# A nanobody against a Sediminispirochaeta Hpt protein

The starting design is a 121-residue nanobody that lays its framework and CDR loops across a mostly helical face of the Hpt protein from Sediminispirochaeta, or possibly one domain of it. All structures and outcomes here are predictions, untested by experiment. Numbering runs sequentially along each chain, without an antibody scheme.

Target: MRCMETIIHFDAAESALRLDRETLLMLLDAFFSTREDYIKPIKGAIESRDAEALRSEAHRLKGAANNLRVTKIGTLAQTLEKSSSDADPSLLLSTLEQIEVSFSAGEKELSVLKSEV

Starting design: QVQLVESGGGLVQAGDSLRLSCAASGLTFRSNVMGWFRQAPGREREFVASINVKNGPTYGTDSVKGRFAISRDNAKNTMYLQMNSLKPEDTAVYYCAALRRTSRRKQNIYWGQGTQVTVSS

Co-folded model of the target and the binder:
Amino acid sequence: MRCMETIIHFDAAESALRLDRETLLMLLDAFFSTREDYIKPIKGAIESRDAEALRSEAHRLKGAANNLRVTKIGTLAQTLEKSSSDADPSLLLSTLEQIEVSFSAGEKELSVLKSEV
Amino acid sequence: QVQLVESGGGLVQAGDSLRLSCAASGLTFRSNVMGWFRQAPGREREFVASINVKNGPTYGTDSVKGRFAISRDNAKNTMYLQMNSLKPEDTAVYYCAALRRTSRRKQNIYWGQGTQVTVSS
Repeated sequence: MRCMETIIHFDAAESALRLDRETLLMLLDAFFSTREDYIKPIKGAIESRDAEALRSEAHRLKGAANNLRVTKIGTLAQTLEKSSSDADPSLLLSTLEQIEVSFSAGEKELSVLKSEV
Repeated sequence: QVQLVESGGGLVQAGDSLRLSCAASGLTFRSNVMGWFRQAPGREREFVASINVKNGPTYGTDSVKGRFAISRDNAKNTMYLQMNSLKPEDTAVYYCAALRRTSRRKQNIYWGQGTQVTVSS
């Protein structure tokens, strides 16, 4: 059986943030339910070739994701944040697609976490 | 169905105080946690404070430490956020949230529609 890559490092987030389980679930729900507030500006920056906007929006996603120990999204966001100003837009969109897949996978993990009573 | 309605927002000056209210309907105050989040334009929705409704522990983010206080009134089914020493950086839409167990094996999180707080310098 292949080990699935974990999106939400829940125990690490709980320890680092010093929050009870229920409060952390609320923070995670806020993050995942507002994914388009990150996705849309990043996509727009790539399509308009606005490197400054891309760096700024990717930095914001990286910060939010890493704070919650959603580290795969944080790492992918860092890739976008550190991309060169002349990077191929199709490569950047491919990275954004990996971010979108990771959001969807994390939403499934969150649904399971909400079911563990 | 559970509904959360925020009120108490408005336009104030730096240094002022406001008290936000979150009225819950369809939710008995046996829910485990309620909380406040905020979102400024172009920013992530960030955690502000939470309160465990049954046994009273509260949490608050560092940026509001000593300035904001969360409380509840179980009889009115209402949670409050007292905001003192407001700064322009506190400008945001403030959302209340509640985590409620809907069955033996499932917890749902409910969000209000938000109330605008604007702090001018």

The binder's framework residues F37, F47 and W111 cover target T23, M26, L27 and A30, while V33 in CDR1 and L99 and I109 in CDR3 fill in around target E22, L25, M26 and D29. In CDR2, Y59 rests on the target's L19–D20 loop. Hydrogen bonds join binder S50 to target T23, W111 to D29, Q39 to D37 and the G42 backbone to R60, and the backbone of binder Q107 pairs with that of target K114.

Each trial makes replacements in the working design, the best binder so far, and is compared with it.

## The CDR2 and CDR3 contacts

Trial 1 combines S50->L and R105->Q, and it scores far below the starting design. No reliable pose emerges. Leucine cannot make the hydrogen bond from binder S50 to target T23, whereas R105 only grazes target S115, E116 and V117. The lost hydroxyl is a plausible cause, though the two replacements are not separated.

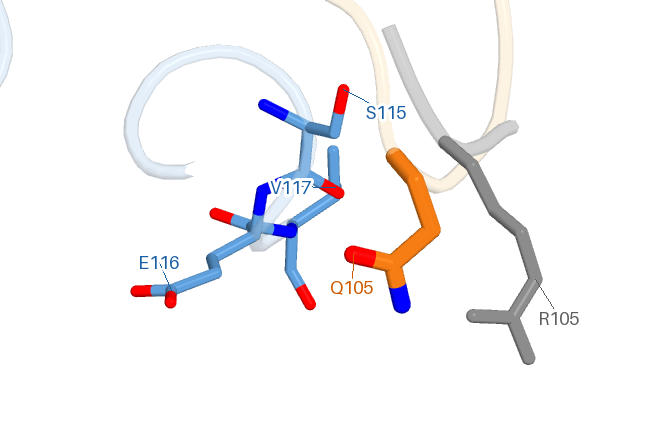
R105->Q overlaid on the earlier pose near target S115, E116 and V117, with the old side chain gray, the new one orange and target residues blue. Each close-up shows one of several predicted models, with close polar atoms joined by dashes; the discussion ignores those that don't recur across predictions.

In trial 2, N52->D with L99->M ranks far worse, and the binder's placement becomes uncertain. Binder N52 lies at the edge of target D20, so aspartate could bring two negative charges together. Methionine, meanwhile, substitutes a longer, flexible chain for the branched leucine that fits against target E22 and L25.

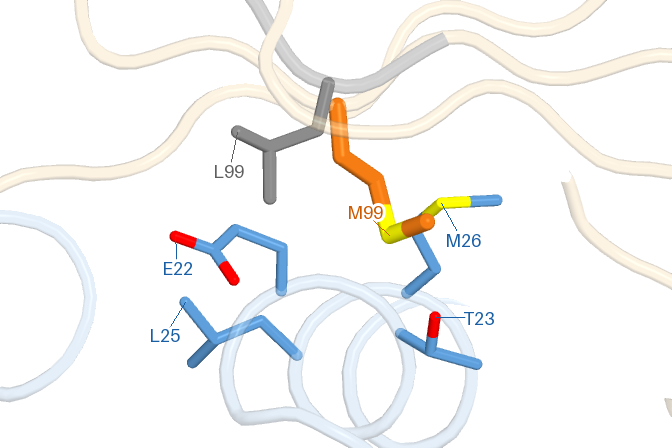
L99->M overlaid on the earlier pose, with target E22, T23, L25 and M26.

Trial 3 pairs L99->M with R105->S and underperforms in silico, again without a dependable pose. Since R105 is peripheral and methionine has now lost with two different partners, suspicion falls on the altered packing against target E22 and L25. Neither trial tests methionine alone.

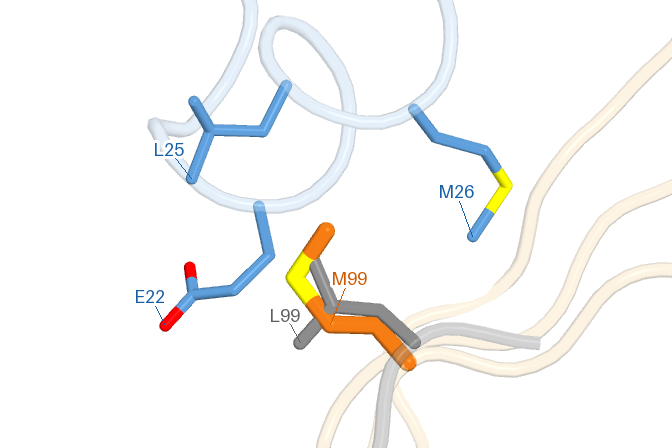
L99->M beside target E22, L25 and M26.

R101->S and R104->F, in trial 4, are computed to be strongly unfavorable. The model cannot settle on a complex, although binder R101 only brushes target V117 and R104 has no lasting contact. The contacts do not explain this. Removing two positive charges might matter against a face with several acidic residues, or CDR3 might change shape.

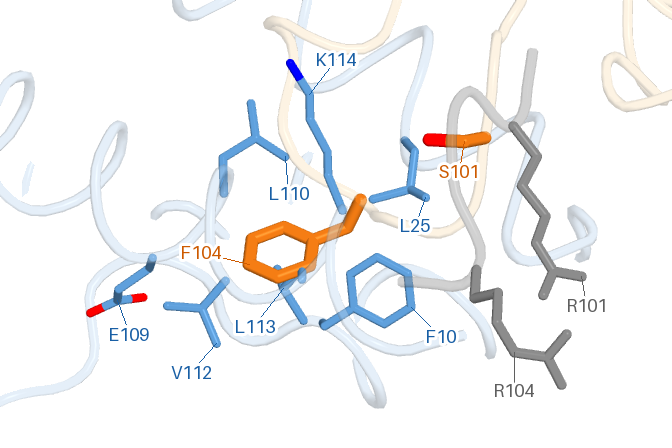
R104->F and R101->S overlaid on the earlier pose, with target residues including L25, E109, L113 and K114.

Trial 5 introduces N52->F and Y59->Q, which together rank far worse and leave the pose unresolved. Glutamine removes the aromatic ring lying on target L19 and D20, while phenylalanine puts a bulky nonpolar group near the D20 carboxylate. Either could unsettle this edge of the interface.

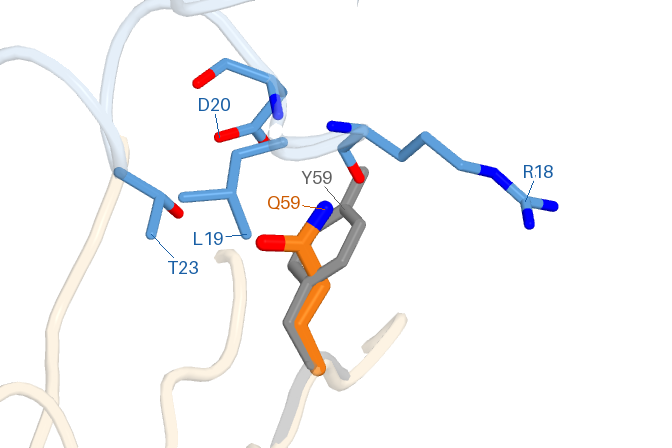
Y59->Q overlaid on the earlier pose, with target R18, L19, D20 and T23.

With S50->M and Q107->L, trial 6 scores far below the working design and gives no trustworthy pose. Binder Q107 bonds to target K114 through its backbone, which leucine could in principle still do. Methionine offers no substitute for the serine hydroxyl at target T23, making position 50 the likelier source of trouble.

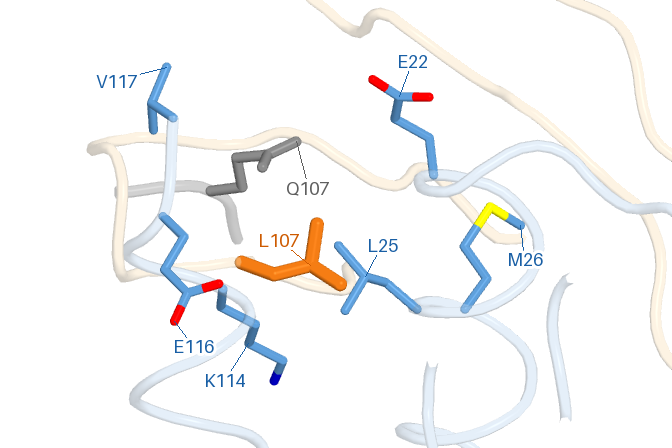
Q107->L overlaid on the earlier pose, with target residues including E22, L25, K114 and V117.

## The acidic residues D20, E22 and D29 of the target

Trial 7, S50->R with Q107->F, ranks about level with the working design. Binder R50 keeps a hydrogen bond to target T23 and adds salt bridges to D20 and E22, so a large residue can fit here. Binder F107 retains the backbone bond and lies against target L25, K114 and V117. Binder W111 also gains target M26, but V33 loses it, F37 leaves A30 and Q39 releases D37. Gains and losses appear to cancel.

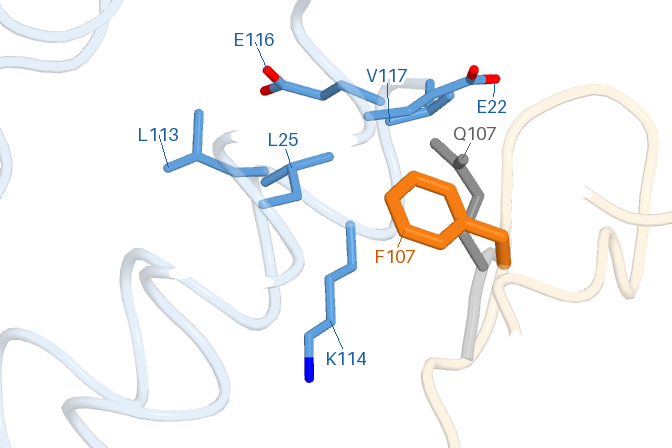
Q107->F among target residues including L25, K114 and V117.

In trial 8, Q107->Y and I109->R also score about the same as the starting design, which remains the working design. Binder R109 forms a salt bridge with target D29 but gives up isoleucine's packing on L25 and M26, and binder W111 loses its own bond to D29. Y107 touches target K114 without the backbone bond. The new charge pair seems only to trade one set of interactions for another.

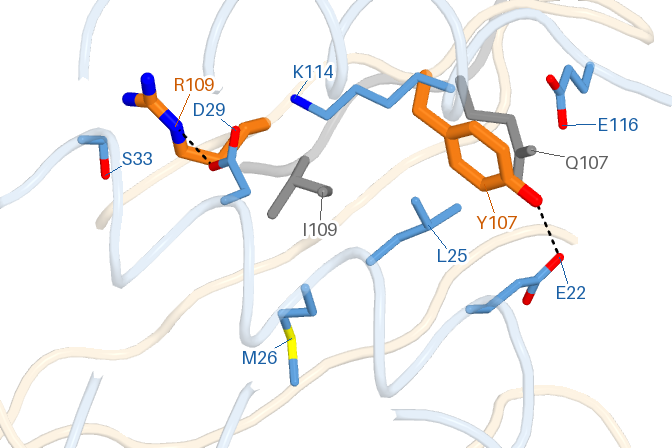
I109->R and Q107->Y, with target residues including L25, M26, D29 and K114.

## The target's L19–D20 loop

Trial 9 makes V33->A and T58->Y, and it outperforms the starting design in silico. Where binder T58 had no steady contact, Y58 spreads its ring over target L19 and D20, taking over from Y59. The smaller A33 still meets target E22 but no longer reaches M26. Better coverage of the loop may account for the gain, as may reduced crowding at position 33. Both replacements enter the working design.

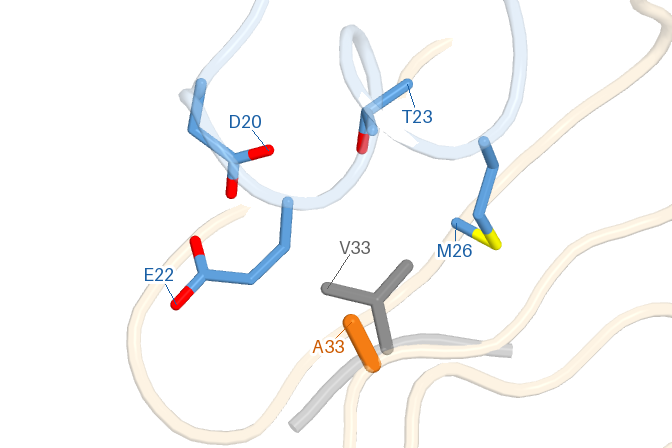
V33->A beside target D20, E22, T23 and M26.

Y58->R with L99->A, in trial 10, is computed to be roughly neutral and is not retained. Binder R58 stays on target L19 and hydrogen-bonds to the R18 backbone. A99 keeps target E22 but loses L25, as does I109, and the Q39 bond to target D37 disappears. New framework contacts, including binder F47 on target L19 and A97 on M26, may compensate. Leucine is therefore not indispensable at position 99.

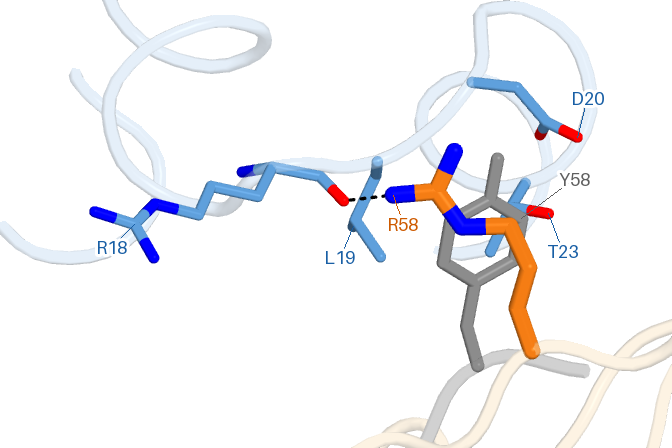
Y58->R beside target R18, L19, D20 and T23.

## Around target E22, T23 and M26

Trial 11 joins S50->V to I109->L and ranks far worse, with no convincing pose. Valine cannot reproduce the hydrogen bond of binder S50 to target T23. Leucine moves the branch point of a side chain that touches target L25, M26, D29 and K114. Both replacements are modest in size, but both alter established contacts.

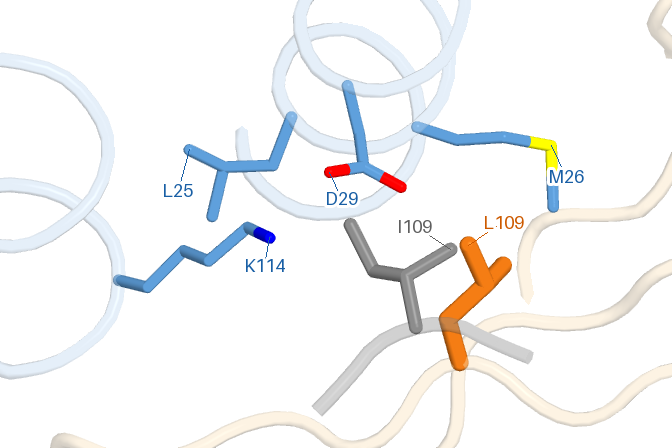
I109->L beside target L25, M26, D29 and K114.

In trial 12, A33->S and Q107->Y score on a par with the working design, which is kept. Both new binder hydroxyls hydrogen-bond to target E22. Y107 also lies against target E22, L25 and K114 and preserves the backbone bond, while giving up V117. The added bonds bring no evident benefit, perhaps because an exposed glutamate is already well served by water.

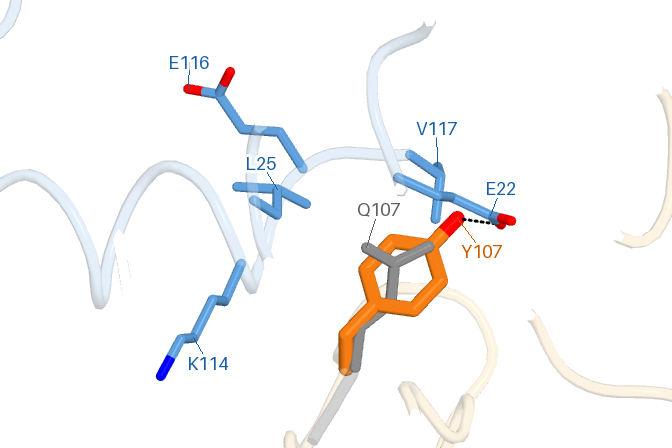
Q107->Y among target residues including E22, L25 and K114.

The pair in trial 13, M34->I and I109->L, is computed to be unfavorable. Binder residue 34 only skims target M26 before and after. L109 holds target M26 and D29 but loses L25 and K114, suggesting that isoleucine's shape better spans these two parts of the target. An effect of I34 on the nanobody's own fold cannot be excluded.

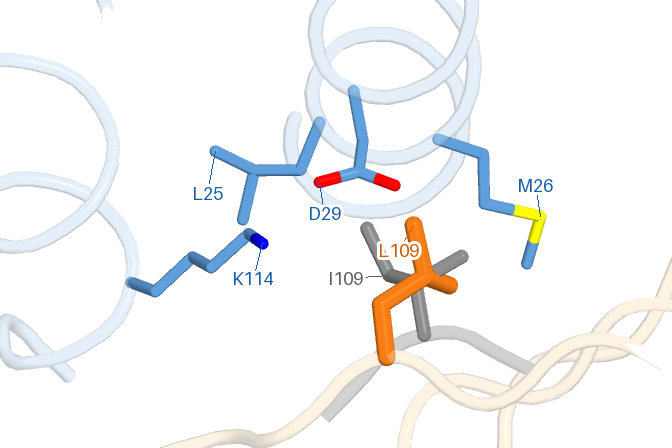
I109->L with target L25, M26, D29 and K114.

Trial 14 tests G35->R with S50->Q and underperforms heavily in silico, leaving the binder without a well-defined position. Binder G35 sits just off target M26, where there may be little room for arginine. Glutamine can donate a hydrogen bond, but it may not reach target T23 with serine's geometry, and it lacks the charge with which R50 engaged D20 and E22.

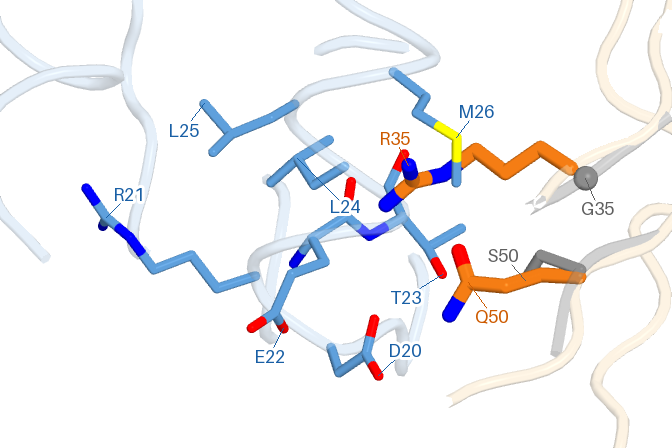
S50->Q and G35->R overlaid on the earlier pose, with target residues D20 through M26.

## The target's C-terminal end and the CDR2 side

Trial 15 brings together P57->I and Q107->R, and it scores far above the working design. Binder R107 keeps the backbone bond to target K114, packs against that residue and adds a hydrogen bond to the E116 backbone. Its long, hydrogen-donating side chain seems to suit the end of the target chain, despite the like charge of target R21 nearby. Binder position 57 makes no stable contact either way, though removing proline could reshape CDR2. Both replacements are carried forward.

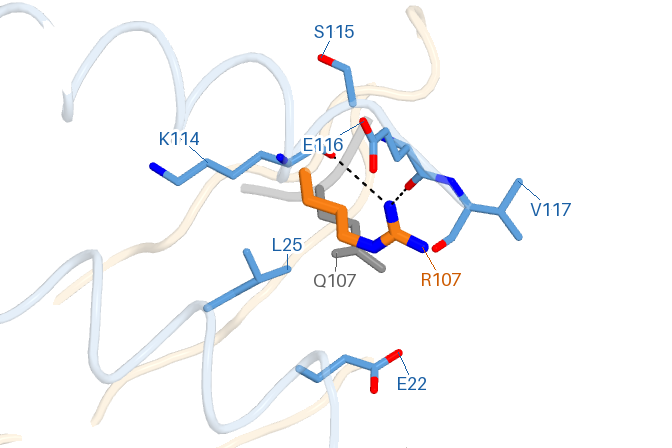
Q107->R among target residues including K114, S115, E116 and V117.

In trial 16, S50->G and R107->Y rank far worse than this new working design. Glycine abandons both the hydrogen bond and the packing at target T23. Tyrosine keeps only the backbone bond to target K114, losing the link to E116. Binder Y58 also slips off target L19 and F37 off A30, and a few new contacts elsewhere apparently fail to make up the difference.

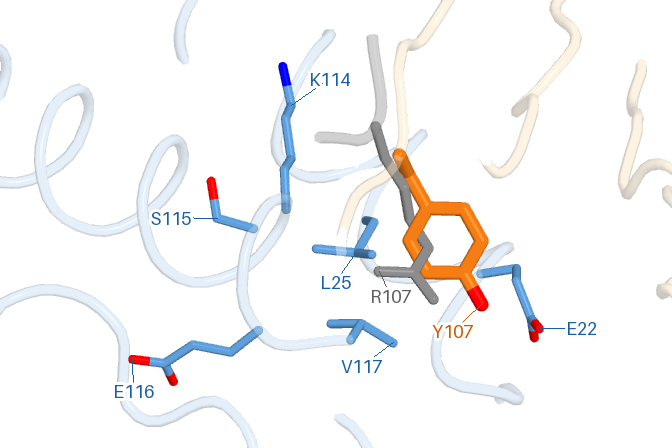
R107->Y among target residues including K114, E116 and V117.

Trial 17, K106->R with R107->Y, scores below the working design. Binder position 106 remains positive and marginal, near target K114 and S115. Y107 packs against target E22, L25 and K114 and avoids the like-charge approach to R21, but again lacks the E116 bond. Because I57 is still present and the change at 106 is conservative, the result suggests that arginine 107 contributes in its own right.

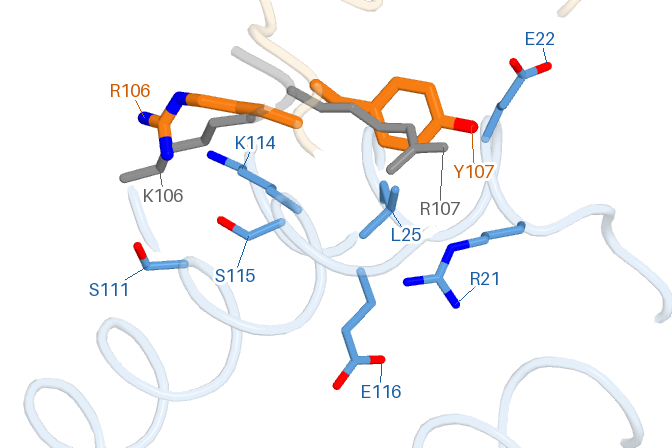
R107->Y and K106->R, with target residues including R21, E22, K114 and E116.

G35->D and Y58->E, in trial 18, are computed to be highly unfavorable. Binder E58 exchanges the ring's packing on target L19 and D20 for a negative charge close to D20. Binder D35 hydrogen-bonds to target T23 and touches M26, but A33 loses target E22, F37 loses A30 and Q39 loses D37. Charge repulsion and crowding at position 35 are both plausible causes.

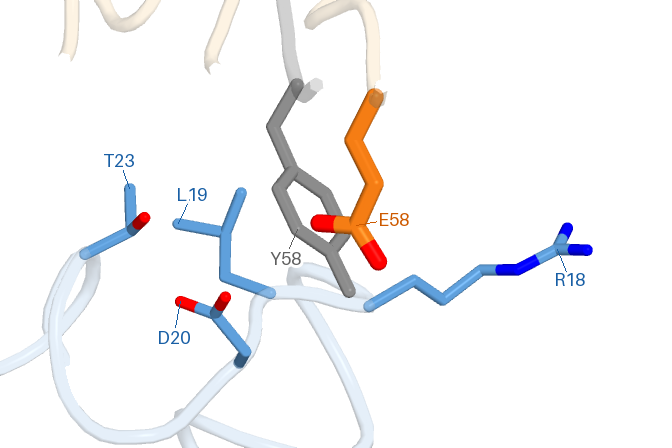
Y58->E beside target R18, L19, D20 and T23.

## What the target wants from a binder

The best design overall is that of trial 15. It carries V33->A, P57->I, T58->Y and Q107->R, ranks far better than the start and has a confidently predicted interface.

Final design: QVQLVESGGGLVQAGDSLRLSCAASGLTFRSNAMGWFRQAPGREREFVASINVKNGIYYGTDSVKGRFAISRDNAKNTMYLQMNSLKPEDTAVYYCAALRRTSRRKRNIYWGQGTQVTVSS

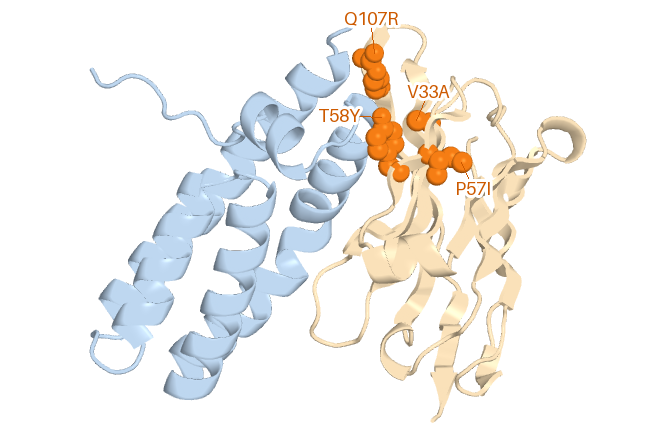
The whole final complex, with the target pale blue, the binder pale orange and side chains that differ from the start as orange spheres.

The predictions favor a nonpolar center, with binder F37, F47, L99, I109 and W111 covering the target helix from E22 to A30. Around it, binder Q39 bonds to target D37, W111 to D29 and N52 to D20. Position 50 appears to need a hydrogen bond to target T23, supplied by serine or arginine. At the edges, the favored residues are tyrosine at 58 over target L19 and D20, with arginine tolerated, and arginine at 107 reaching the E116 backbone. A small alanine or serine suits position 33.

The predictions argue against acidic residues near target D20, nonpolar residues or glycine at 50, charged side chains in place of G35, methionine at 99, leucine at 109 and removing R101 and R104 together. Each preference is inferred from paired replacements. Extra salt bridges and hydrogen bonds can leave the ranking unchanged, so a new contact is best judged alongside whatever it displaces.